# Mutating a minibinder against a PepSY domain-containing protein

The target is a PepSY domain-containing protein from Xanthomonadales.

Target sequence: MFKAMTLAALLSAVGPVLATEPQRVAFTSIGKARIGMSERTLVRALGAPLTHVAAEVEEEGCFYASGRDLPQGVGLMMIDGRLARIDVSEGGVPTMSGAEVGTSEAKLKQLYGTRLIQQPHAYTGQEGHYLTVQSDDGRYGIRFETDGAWVTSFYAGTAKSIQYIEGCQ

Starting binder: MVILVKAIDKGNFYFVLLQSTKGKFYLRYFDHKTRELSDRVEVKDASKADEEFEEYIDRVVEADQ

Predicted starting complex, target first:
């Protein structure tokens, strides 16, 4: 005689609904994560602990963290215990203006116009570029890195932190 | 953390002068032929960073000849 145990799998259908918010990168945020938040405040806002990303070489007081509720390819640069910038290395994570990894330089110039300041990339010579847009008050910015044709990565954060061309190294 | 202070394209290389948040300077280059990035070299005297940068450029370019 078998006891019929009815496993009521009342799993809430939270999958696509939780993913309906496009996690767009603003000058100061991605989703609920905001520039200036402490790790504790980030954990509270995101609803999950952060994973510190191990690196062989890091300058003291600077590290990257990731979170399960952040899109793949998003890294949080933490400086002196606070979120300084948001780094994006994979497609599918647009800025508020619609730029993302894989966006062309021509499209970037169309999206940002004369606000976009171009400089040669430090590590691709004449082929790649830094393309930077600042917030209206100049305290924040987004810098795109290109291979000469396409955005390969970008980061948003404090005007100072987006100048760091080697991350936490 | 480092910022880009200046860059010079010369010979087969793209040279950069970097400054850390602690005021130290570093020298690096990107090799266009091998597509490799050199190690960082710390500037010995920060007040002479531009002079050391020029000397570094000359050494690397001369060694490549």
């Amino acid at each position: 005689m078998f006891k019929a145990m009815t496993l009521a799998a009342l799993l809430s259908a939270v999958g696509p609904v939780l993913a309906t918010e496009p996690q767009r990168v603003a000058f100061t945020s991605i989703g609920k994560a905001r520039i200036g938040m402490s790790e504790r405040t980030l954990v509270r806002a995101l609803g999950a602990p952060l994973t510190h990303v191990a690196a062989e070489v890091e300058e003291e007081g600077c590290f990257y963290a990731s979170g399960r509720d952040l899109p793949q390819g998003v890294g949080l640069m933490m400086i002196d215990g606070r979120l300084a910038r948001i780094d994006v290395s994979e497609g599918g994570v647009p800025t508020m203006s619609g730029a993302e990894v894989g966006t062309s330089e021509a499209k970037l110039k169309q999206l940002y116009g004369t606000r976009l300041i171009q400089q040669p990339h430090a590590y691709t010579g004449q082929e790649g570029h830094y393309l930077t847009v600042q917030s209206d008050d100049g305290r924040y910015g987004i810098r795109f890195e290109t291979d000469g044709a396409w955005v390969t990565s970008f980061y948003a954060g404090t005007a100072k932190s987006i100048q760091y061309i080697e991350g936490c190294q | 953390m480092v910022i880009l202070v200046k860059a010079i394209d010369k010979g087969n290389f793209y040279f950069v002068l970097l400054q850390s948040t602690k005021g130290k300077f570093y020298l690096r280059y990107f090799d266009h032929k091998t597509r490799e990035l050199s190690d960082r070299v710390e500037v010995k005297d920060a007040s002479k960073a531009d002079e050391e940068f020029e000397e570094y450029i000359d050494r690397v370019v001369e060694a490549d000849q």

The structures and binding effects described here may be plausible, but all are predictions, not measurements.

## Round 1

Is the binder variant Val2→Leu/Ile3→Tyr expected to keep, gain or lose binding? It is likely to lose a great deal relative to the template, the best design so far, which here is the starting binder.

In the template's first strand, Val2 hydrogen-bonds backbone to backbone with target Ile165 and rests against Glu166, while Ile3 lies against target Gln163 and Tyr164. The variant has no reliable pose. Both mutations remove β-branched side chains, which favor strands, so they may loosen this pairing.

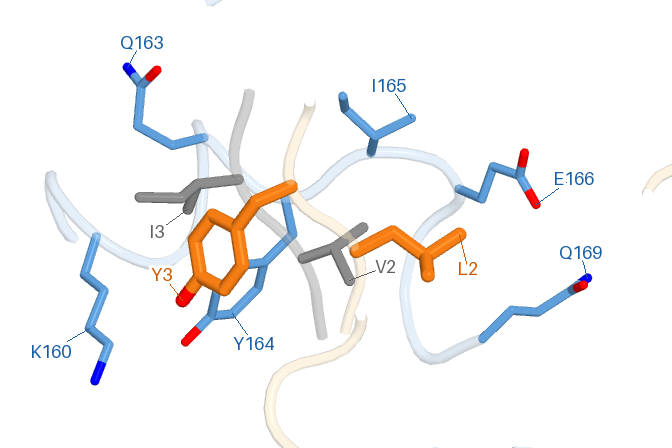
Val2→Leu/Ile3→Tyr near target Gln163, Tyr164, Ile165 and Glu166, with old side chains gray, new ones orange and target residues blue. The close-ups each come from a single predicted structure, whose polar contacts are dashed; the description keeps to bonds found in a majority of the models.

## Round 2

If we introduce Leu18→Phe/Arg40→Ser, does binding go down? Yes, it is predicted to drop sharply.

Leu18, on the binder's second strand, touches target Ile165. Arg40, in a loop, forms a salt bridge with target Glu166 and a hydrogen bond to the Gln169 backbone. Serine lacks arginine's charge and reach, and phenylalanine may crowd Ile165, but the variant cannot be placed well enough to tell.

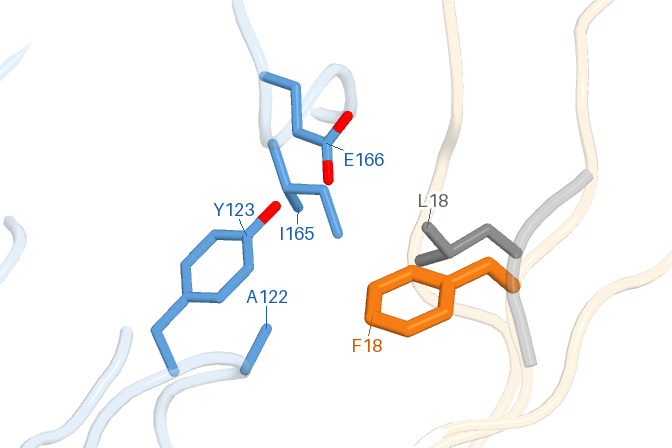
Leu18→Phe beside target Ala122, Tyr123, Ile165 and Glu166.

## Round 3

Is Val2→Asp/Leu37→Phe/Arg40→Met likely to be harmful? Yes, likely very harmful to binding.

Leu37, on the binder's fourth strand, meets target Tyr123. No dependable pose shows how phenylalanine fits there, but charge offers an explanation: Asp2 brings an acid toward target Glu166 just as Met40 removes one of that glutamate's positive partners.

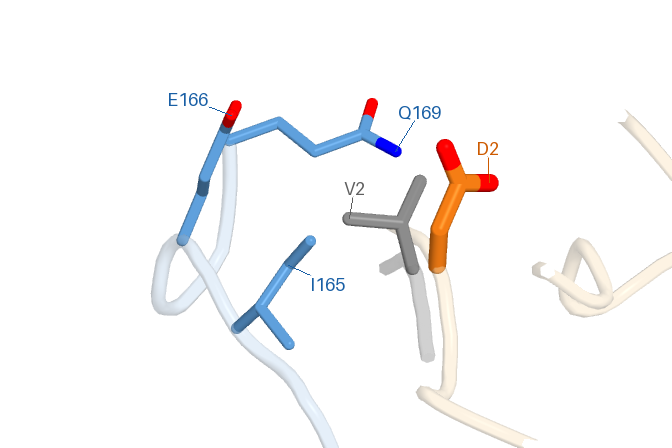
Val2→Asp near target Ile165, Glu166 and Gln169.

## Round 4

Does Ile3→Thr/Leu37→Tyr/Arg40→His make the binder stick better? No, predicted binding is worse.

Threonine keeps Ile3's branching but offers target Tyr164 less nonpolar surface. Tyr37 adds bulk by target Tyr123, and histidine, shorter and mostly neutral, is a poor substitute for Arg40 at target Glu166. With the pose uncertain, any of these could contribute.

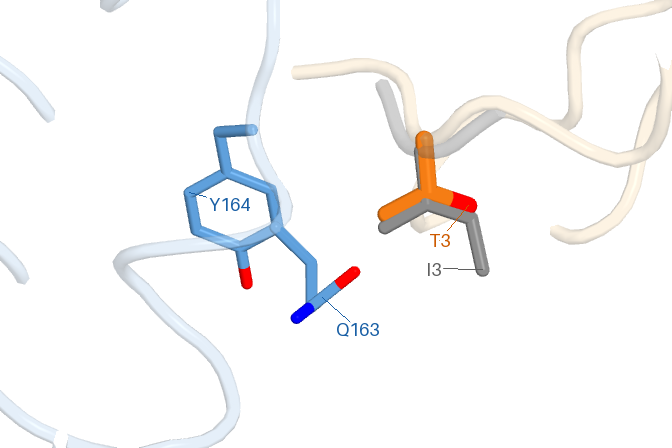
Ile3→Thr beside target Gln163 and Tyr164.

## Round 5

Does Tyr14→Phe/Leu18→Ala/Leu37→His reduce how well the binder holds on? Yes, the modelled hold is reduced.

Tyr14, on the binder's second strand, lies against target Ala122 and Gly125, and phenylalanine removes only its hydroxyl. Ala18 shrinks the side chain facing target Ile165, and His37 makes the one facing Tyr123 more polar. Lost hydrophobic contact is plausible, though no trustworthy structure confirms it.

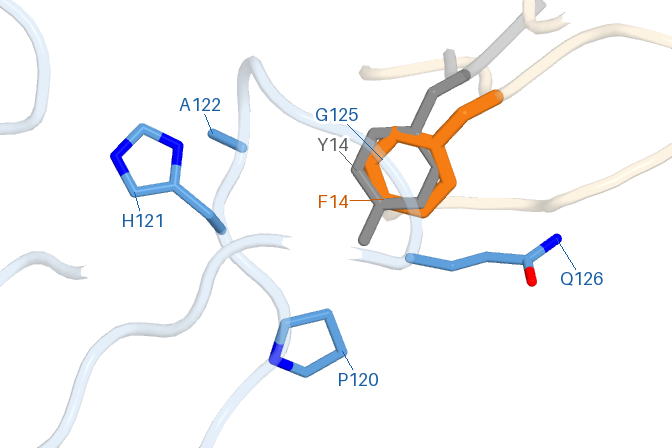
Tyr14→Phe near target His121, Ala122 and Gly125.

## Round 6

Does Met1→His/Leu18→Met/Arg40→Asn damage binding? It does; computed binding suffers badly.

The binder's terminal Met1 nestles among target Glu59, Cys62, Ile79 and Tyr164, and its backbone hydrogen-bonds to Glu59 and Gln169. A rigid, polar histidine may suit this partly hydrophobic niche poorly. Met18 is a milder change, but Asn40 gives up the charge facing target Glu166. The variant's position is unresolved.

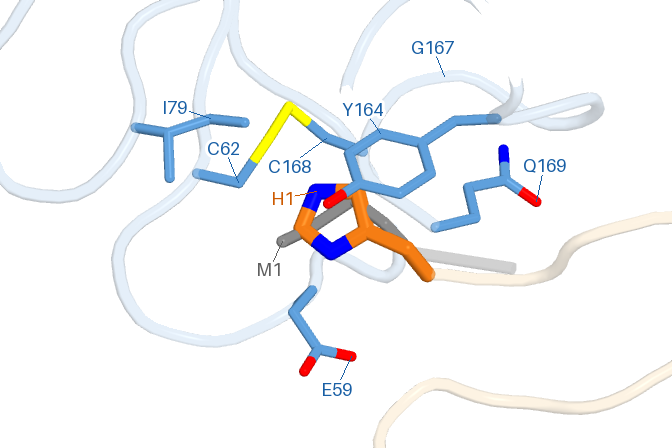
Met1→His among target Glu59, Cys62, Ile79 and Tyr164.

## Round 7

Should Leu18→Phe/Arg40→Gln keep, gain or lose binding? It is likely to lose binding.

Again the pose is unreliable. Only position 40 differs from round 2, and the setback is smaller. Glutamine may preserve more of arginine's reach than serine does, although neither can form a salt bridge with target Glu166.

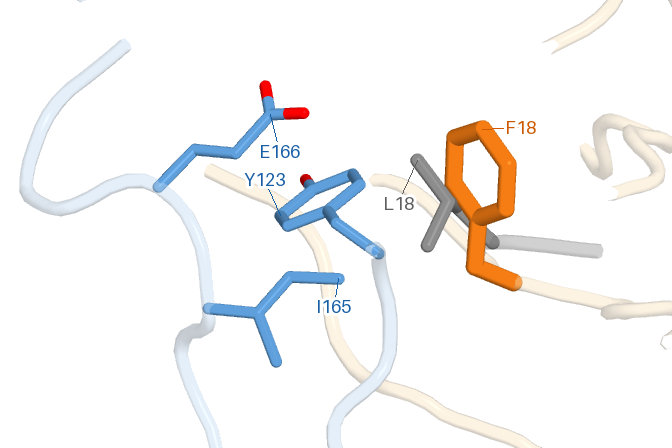
Leu18→Phe near target Tyr123, Ile165 and Glu166.

## Round 8

With Met1→His/Tyr14→Thr/Phe30→Trp, does binding go down? Yes, it is expected to drop.

Phe30, on the binder's third strand, covers target Tyr123 and Thr124. Tryptophan needs more room there, Thr14 has less reach toward target Ala122 and Gly125, and His1 again replaces the flexible methionine. Without a credible pose, these remain untested explanations.

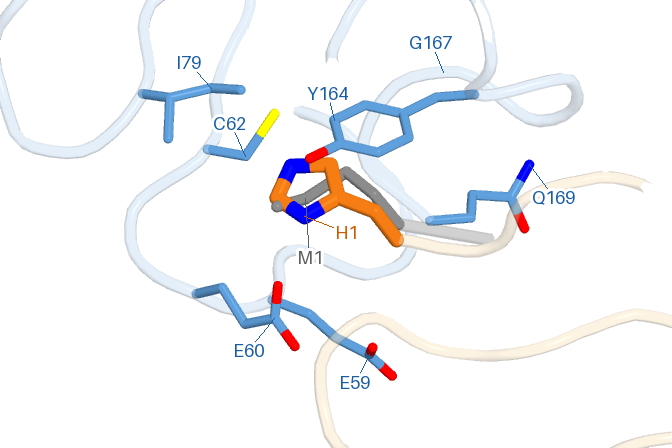
Met1→His near target Glu59, Cys62, Ile79 and Tyr164.

## Round 9

Is Ile3→Leu/His32→Phe/Leu37→Gly likely to hurt binding? Yes, the predicted harm is large.

His32, in a binder loop, only grazes target Gly125 and Gln126, so it has little contact to lose. Gly37 removes the side chain meeting target Tyr123, and both it and Leu3 may destabilize their strands. The model finds no convincing placement.

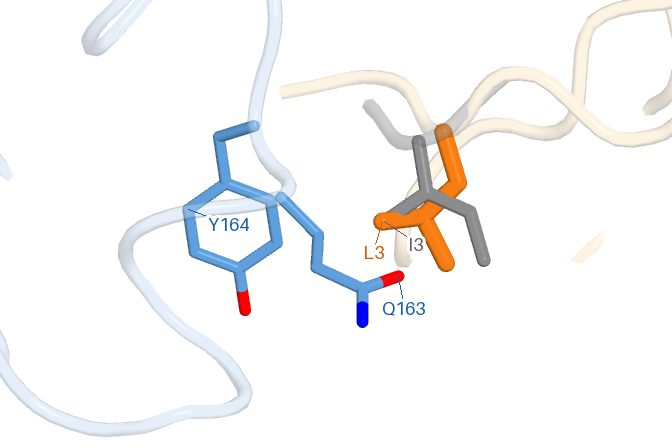
Ile3→Leu beside target Gln163 and Tyr164.

## Round 10

Does Tyr14→Arg/His32→Lys make the binder stick better? Yes, predicted binding improves greatly, and this variant becomes the template.

Where Tyr14 only lay against the target, Arg14 hydrogen-bonds to the backbone of His121 and Gly125 while still touching Ala122. Arginine's long arm and hydrogen-bond donors suit exposed backbone carbonyls. Lys32 also settles against target Gly125, so the credit cannot be divided. Elsewhere, binder Met1 moves its backbone hydrogen bond from target Glu59 to Glu60, and binder Val16 loses touch with Ala122.

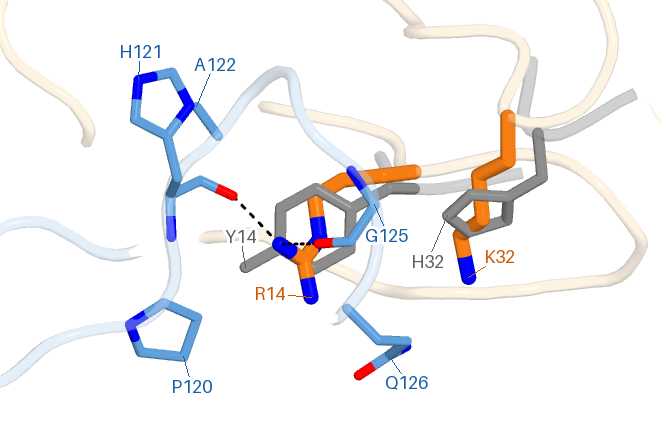
Tyr14→Arg/His32→Lys near target His121, Ala122, Gly125 and Gln126.

## Round 11

Does Gln19→Lys/Thr21→Ser/Glu36→Lys weaken the binder's hold? No, the modelled hold becomes much firmer, and these mutations join Arg14 and Lys32 in the template.

In a binder loop, Thr21 touched target Tyr164; Ser21 instead hydrogen-bonds to Glu60. Strand positions 19 and 36 make no lasting target contact before or after, but their added positive charge may complement a site rich in glutamates. Binder Leu4 gains contact with target Ala122, and Arg14 now leans on Tyr123 and Gly125, giving up its hydrogen bond to the latter. No single mutation can claim the gain.

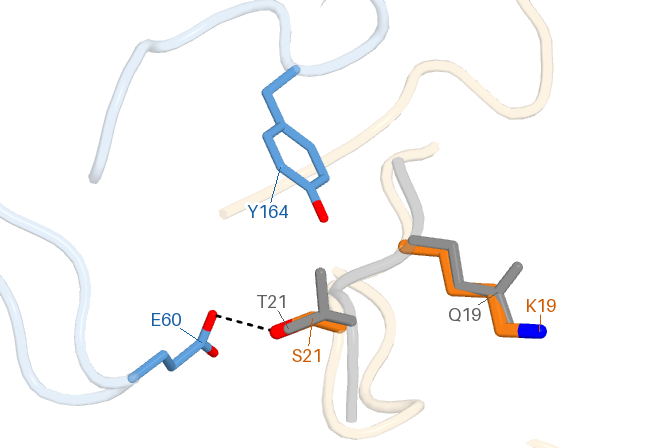
Thr21→Ser and Gln19→Lys, shown with target Glu60 and Tyr164.

## Round 12

Does Val2→Ile/Leu4→Trp damage binding? It does; predicted binding suffers heavily.

Ile2 retains the backbone pairing with target Ile165 and adds packing against it. Next along the first strand, Leu4 sat against target Ala122 and Ile165, whereas Trp4 leaves Ile165 and reaches His121, Ala122 and Tyr130. Binder Met1 and Arg40 both lose their hydrogen bonds to target Gln169, and Met1 leaves Cys168. The added bulk may displace the binder from the target's chain end.

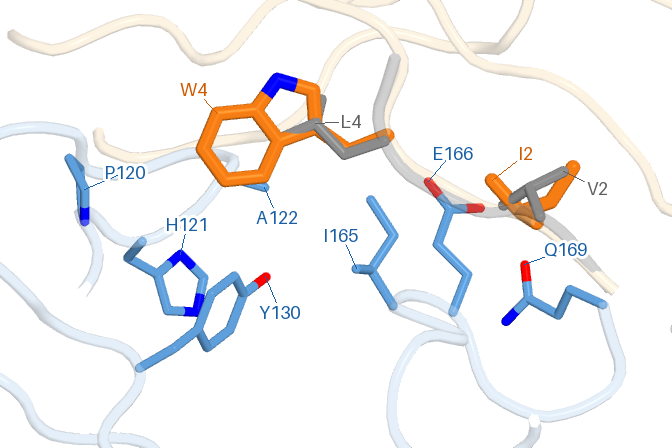
Val2→Ile/Leu4→Trp near target His121, Ala122, Tyr130, Ile165 and Glu166.

## Round 13

Is Ile3→Met/Leu37→Tyr expected to keep, gain or lose binding? It is likely to lose substantially.

Met3 keeps Ile3's contacts with target Gln163 and Tyr164 and extends to Lys160, while Tyr37 still meets Tyr123. However, binder Met1 loses target Cys168, and binder Phe30 loses Thr124. Larger side chains may keep their own partners while disturbing the fit of other residues.

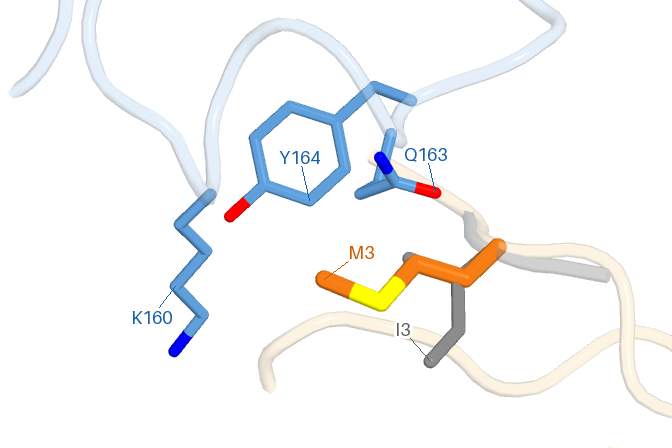
Ile3→Met beside target Lys160, Gln163 and Tyr164.

## Round 14

If we introduce Asp9→Gly/Gly11→Glu, does binding go down? Yes, it drops in the prediction.

Asp9, on the binder's first strand, merely brushes target Gln126. Neither Gly9 nor loop position 11, old or new, makes a sustained contact, yet binder Arg14 stops packing against target Ala122. The contacts explain little; moving a glycine from loop to strand may strain the turn leading to Arg14.

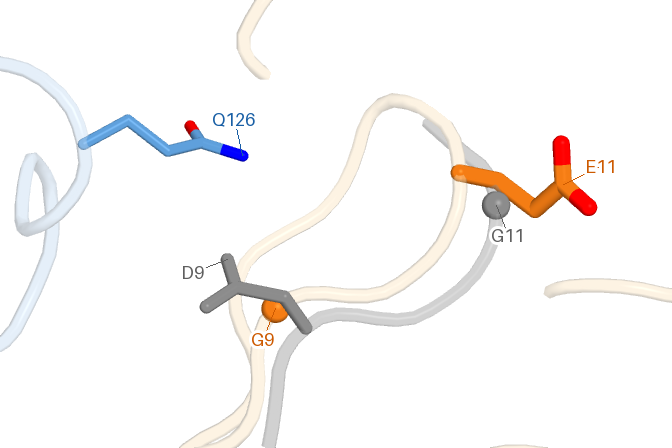
Asp9→Gly/Gly11→Glu, shown with target Gln126.

## Round 15

Is Arg14→Asn/Ser20→Lys/Lys22→Arg likely to be harmful? Yes, likely very harmful to binding.

The template's Arg14 hydrogen-bonds to the backbone of target His121 and Ala122 and lies along Ala122, Tyr123 and Gly125. The shorter Asn14 keeps only the bond to Ala122. Lys20, on the second strand, reaches target Glu60, which Ser20 scarcely touched, but loop residue Arg22 loses Lys22's contact with it. Binder Val16 regains target Ala122, while Phe30 loses Thr124. Reduced reach at position 14 is a plausible contributor.

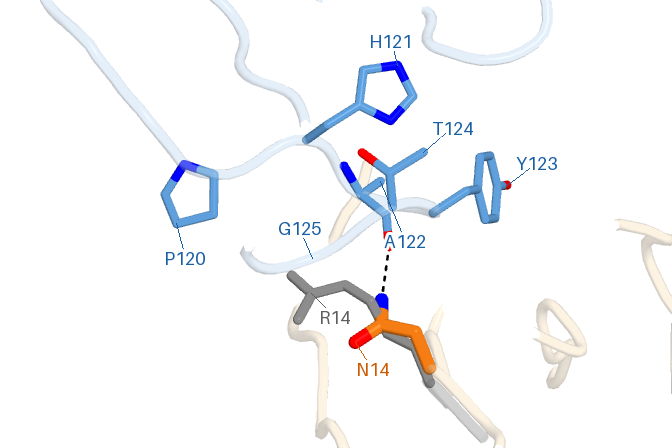
Arg14→Asn near target His121, Ala122, Tyr123 and Gly125.

## Round 16

Does Ile3→Met/Leu37→Phe make the binder stick better? No, computed binding is far worse.

Met3 again reaches target Lys160, and Phe37 stays against Tyr123, which binder Arg28 now also touches. But binder Phe30 loses target Thr124, and Arg35, on the fourth strand, loses its salt bridge to target Glu127. A ring at position 37 may crowd this region, although round 13 shares Met3, which could equally be responsible.

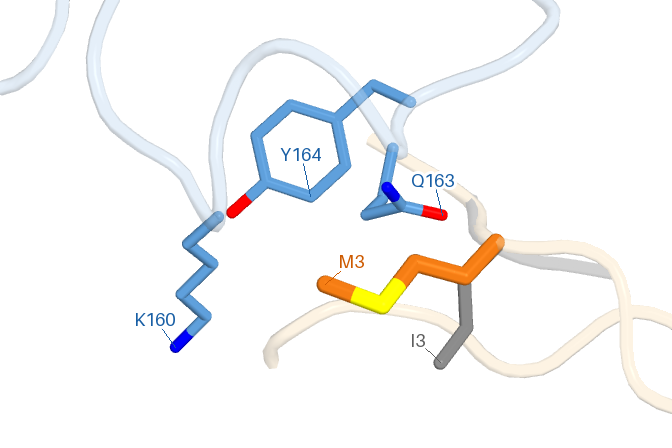
Ile3→Met near target Lys160, Gln163 and Tyr164.

## Round 17

Does Lys22→Arg/Arg40→Ser reduce the binder's hold? Yes, the expected hold is greatly reduced.

No reliable pose emerges. Arg22 preserves the charge of Lys22, though it failed to keep target Glu60 in round 15. Ser40 cannot replace the salt bridge to target Glu166. Every variant lacking Arg40 has fared worse, which suggests it matters, but it was never mutated alone.

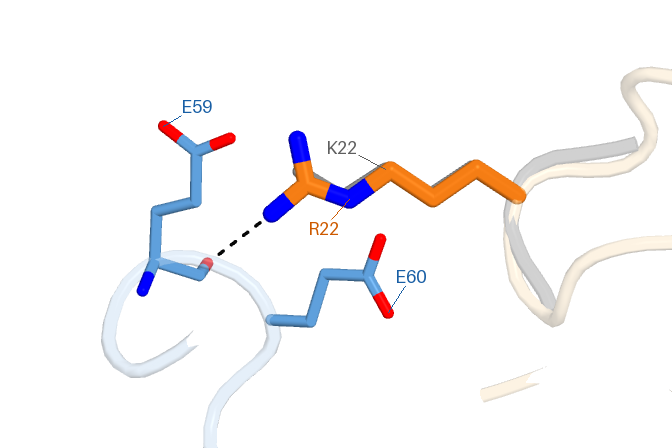
Lys22→Arg near target Glu59 and Glu60.

## Round 18

Does Leu4→Phe/Leu18→Arg/Phe30→Arg damage binding? It does; modelled binding suffers severely.

The template's Leu4, Leu18 and Phe30 together cover target Ala122, Tyr123, Thr124 and Ile165. The variant cannot be placed with confidence, but it would put extra bulk and two charges against this largely nonpolar patch. The usefulness of arginine probably depends on having polar partners within reach.

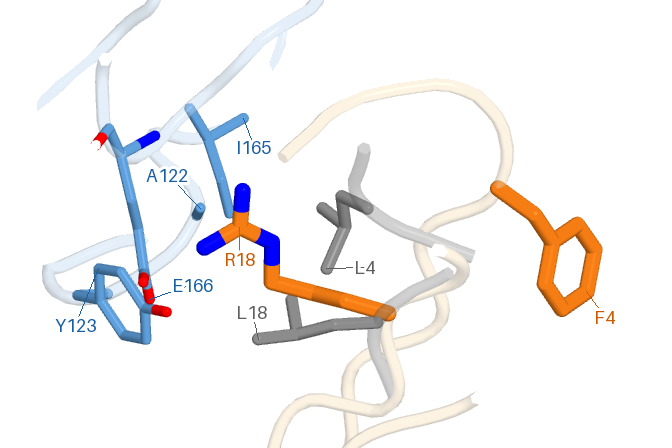
Leu18→Arg and Leu4→Phe, laid onto the template's pose, near target Ala122, Tyr123, Ile165 and Glu166.

## Round 19

Should Arg14→Gln/Lys22→Pro keep, gain or lose binding? It is likely to lose a great deal.

Gln14 hydrogen-bonds to the backbone of target His121 and Gly125 and touches Ala122 and Gly125, but lacks arginine's charge and its contact with Tyr123. Pro22 loses target Glu60, as does neighboring Ser21, perhaps because proline reshapes the loop. The binder's Arg35 also loses its salt bridge to target Glu127, and Arg40 its hydrogen bond to Gln169.

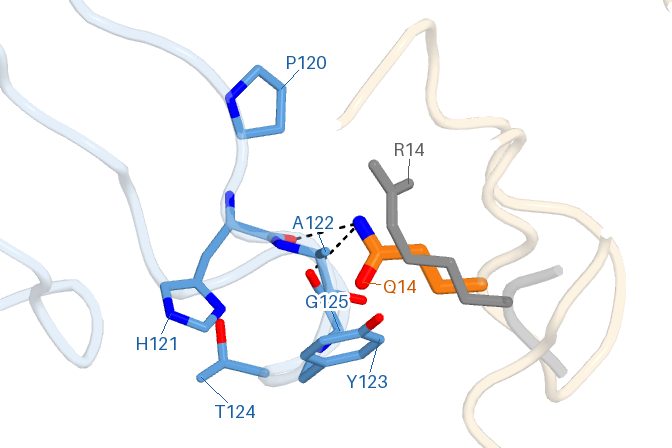
Arg14→Gln near target His121, Ala122, Tyr123 and Gly125.

## The best design and what the target favors

The best design is the template from round 11, carrying Tyr14→Arg/Gln19→Lys/Thr21→Ser/His32→Lys/Glu36→Lys. It has a confidently modelled interface and is predicted to bind far better than the starting binder.

Final binder: MVILVKAIDKGNFRFVLLKSSKGKFYLRYFDKKTRKLSDRVEVKDASKADEEFEEYIDRVVEADQ

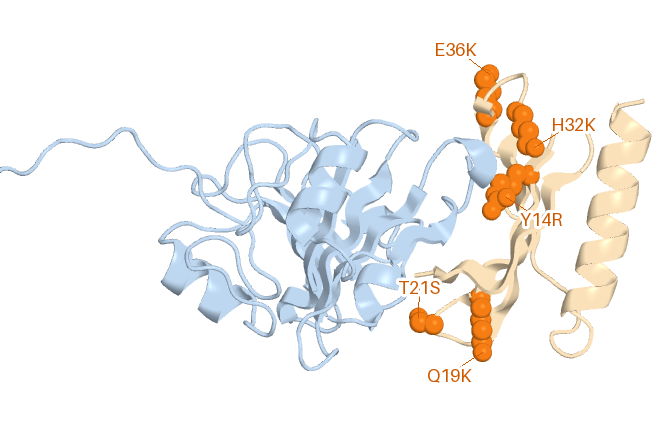
The final complex, with the target pale blue, the binder pale orange and side chains that differ from the start as orange spheres.

The predictions favor a binder whose first strand pairs with the target backbone at Ile165. Flexible Met1 fills the niche by target Cys62, Ile79 and Tyr164, followed by β-branched Val2 and Ile3. Moderate-sized aliphatic residues at binder positions 4, 16, 18 and 37, together with aromatic Phe30, cover target Ala122, Tyr123, Thr124 and Ile165.

Around this core, they favor positive charges and hydrogen-bond donors. The binder's Arg14 reaches the backbone of target His121 and Ala122, Arg28 and Arg40 pair with Glu166, Arg35 pairs with Glu127, and Ser21 and Lys22 meet Glu60. Lysines at binder positions 19, 32 and 36 accompany the gains.

Since mutations always came in groups, these preferences are inferences. The predictions argue against replacing Arg40, shortening Arg14, putting an acid near target Glu166, losing the glycine at binder position 11, or forcing larger rings or charges into the hydrophobic core.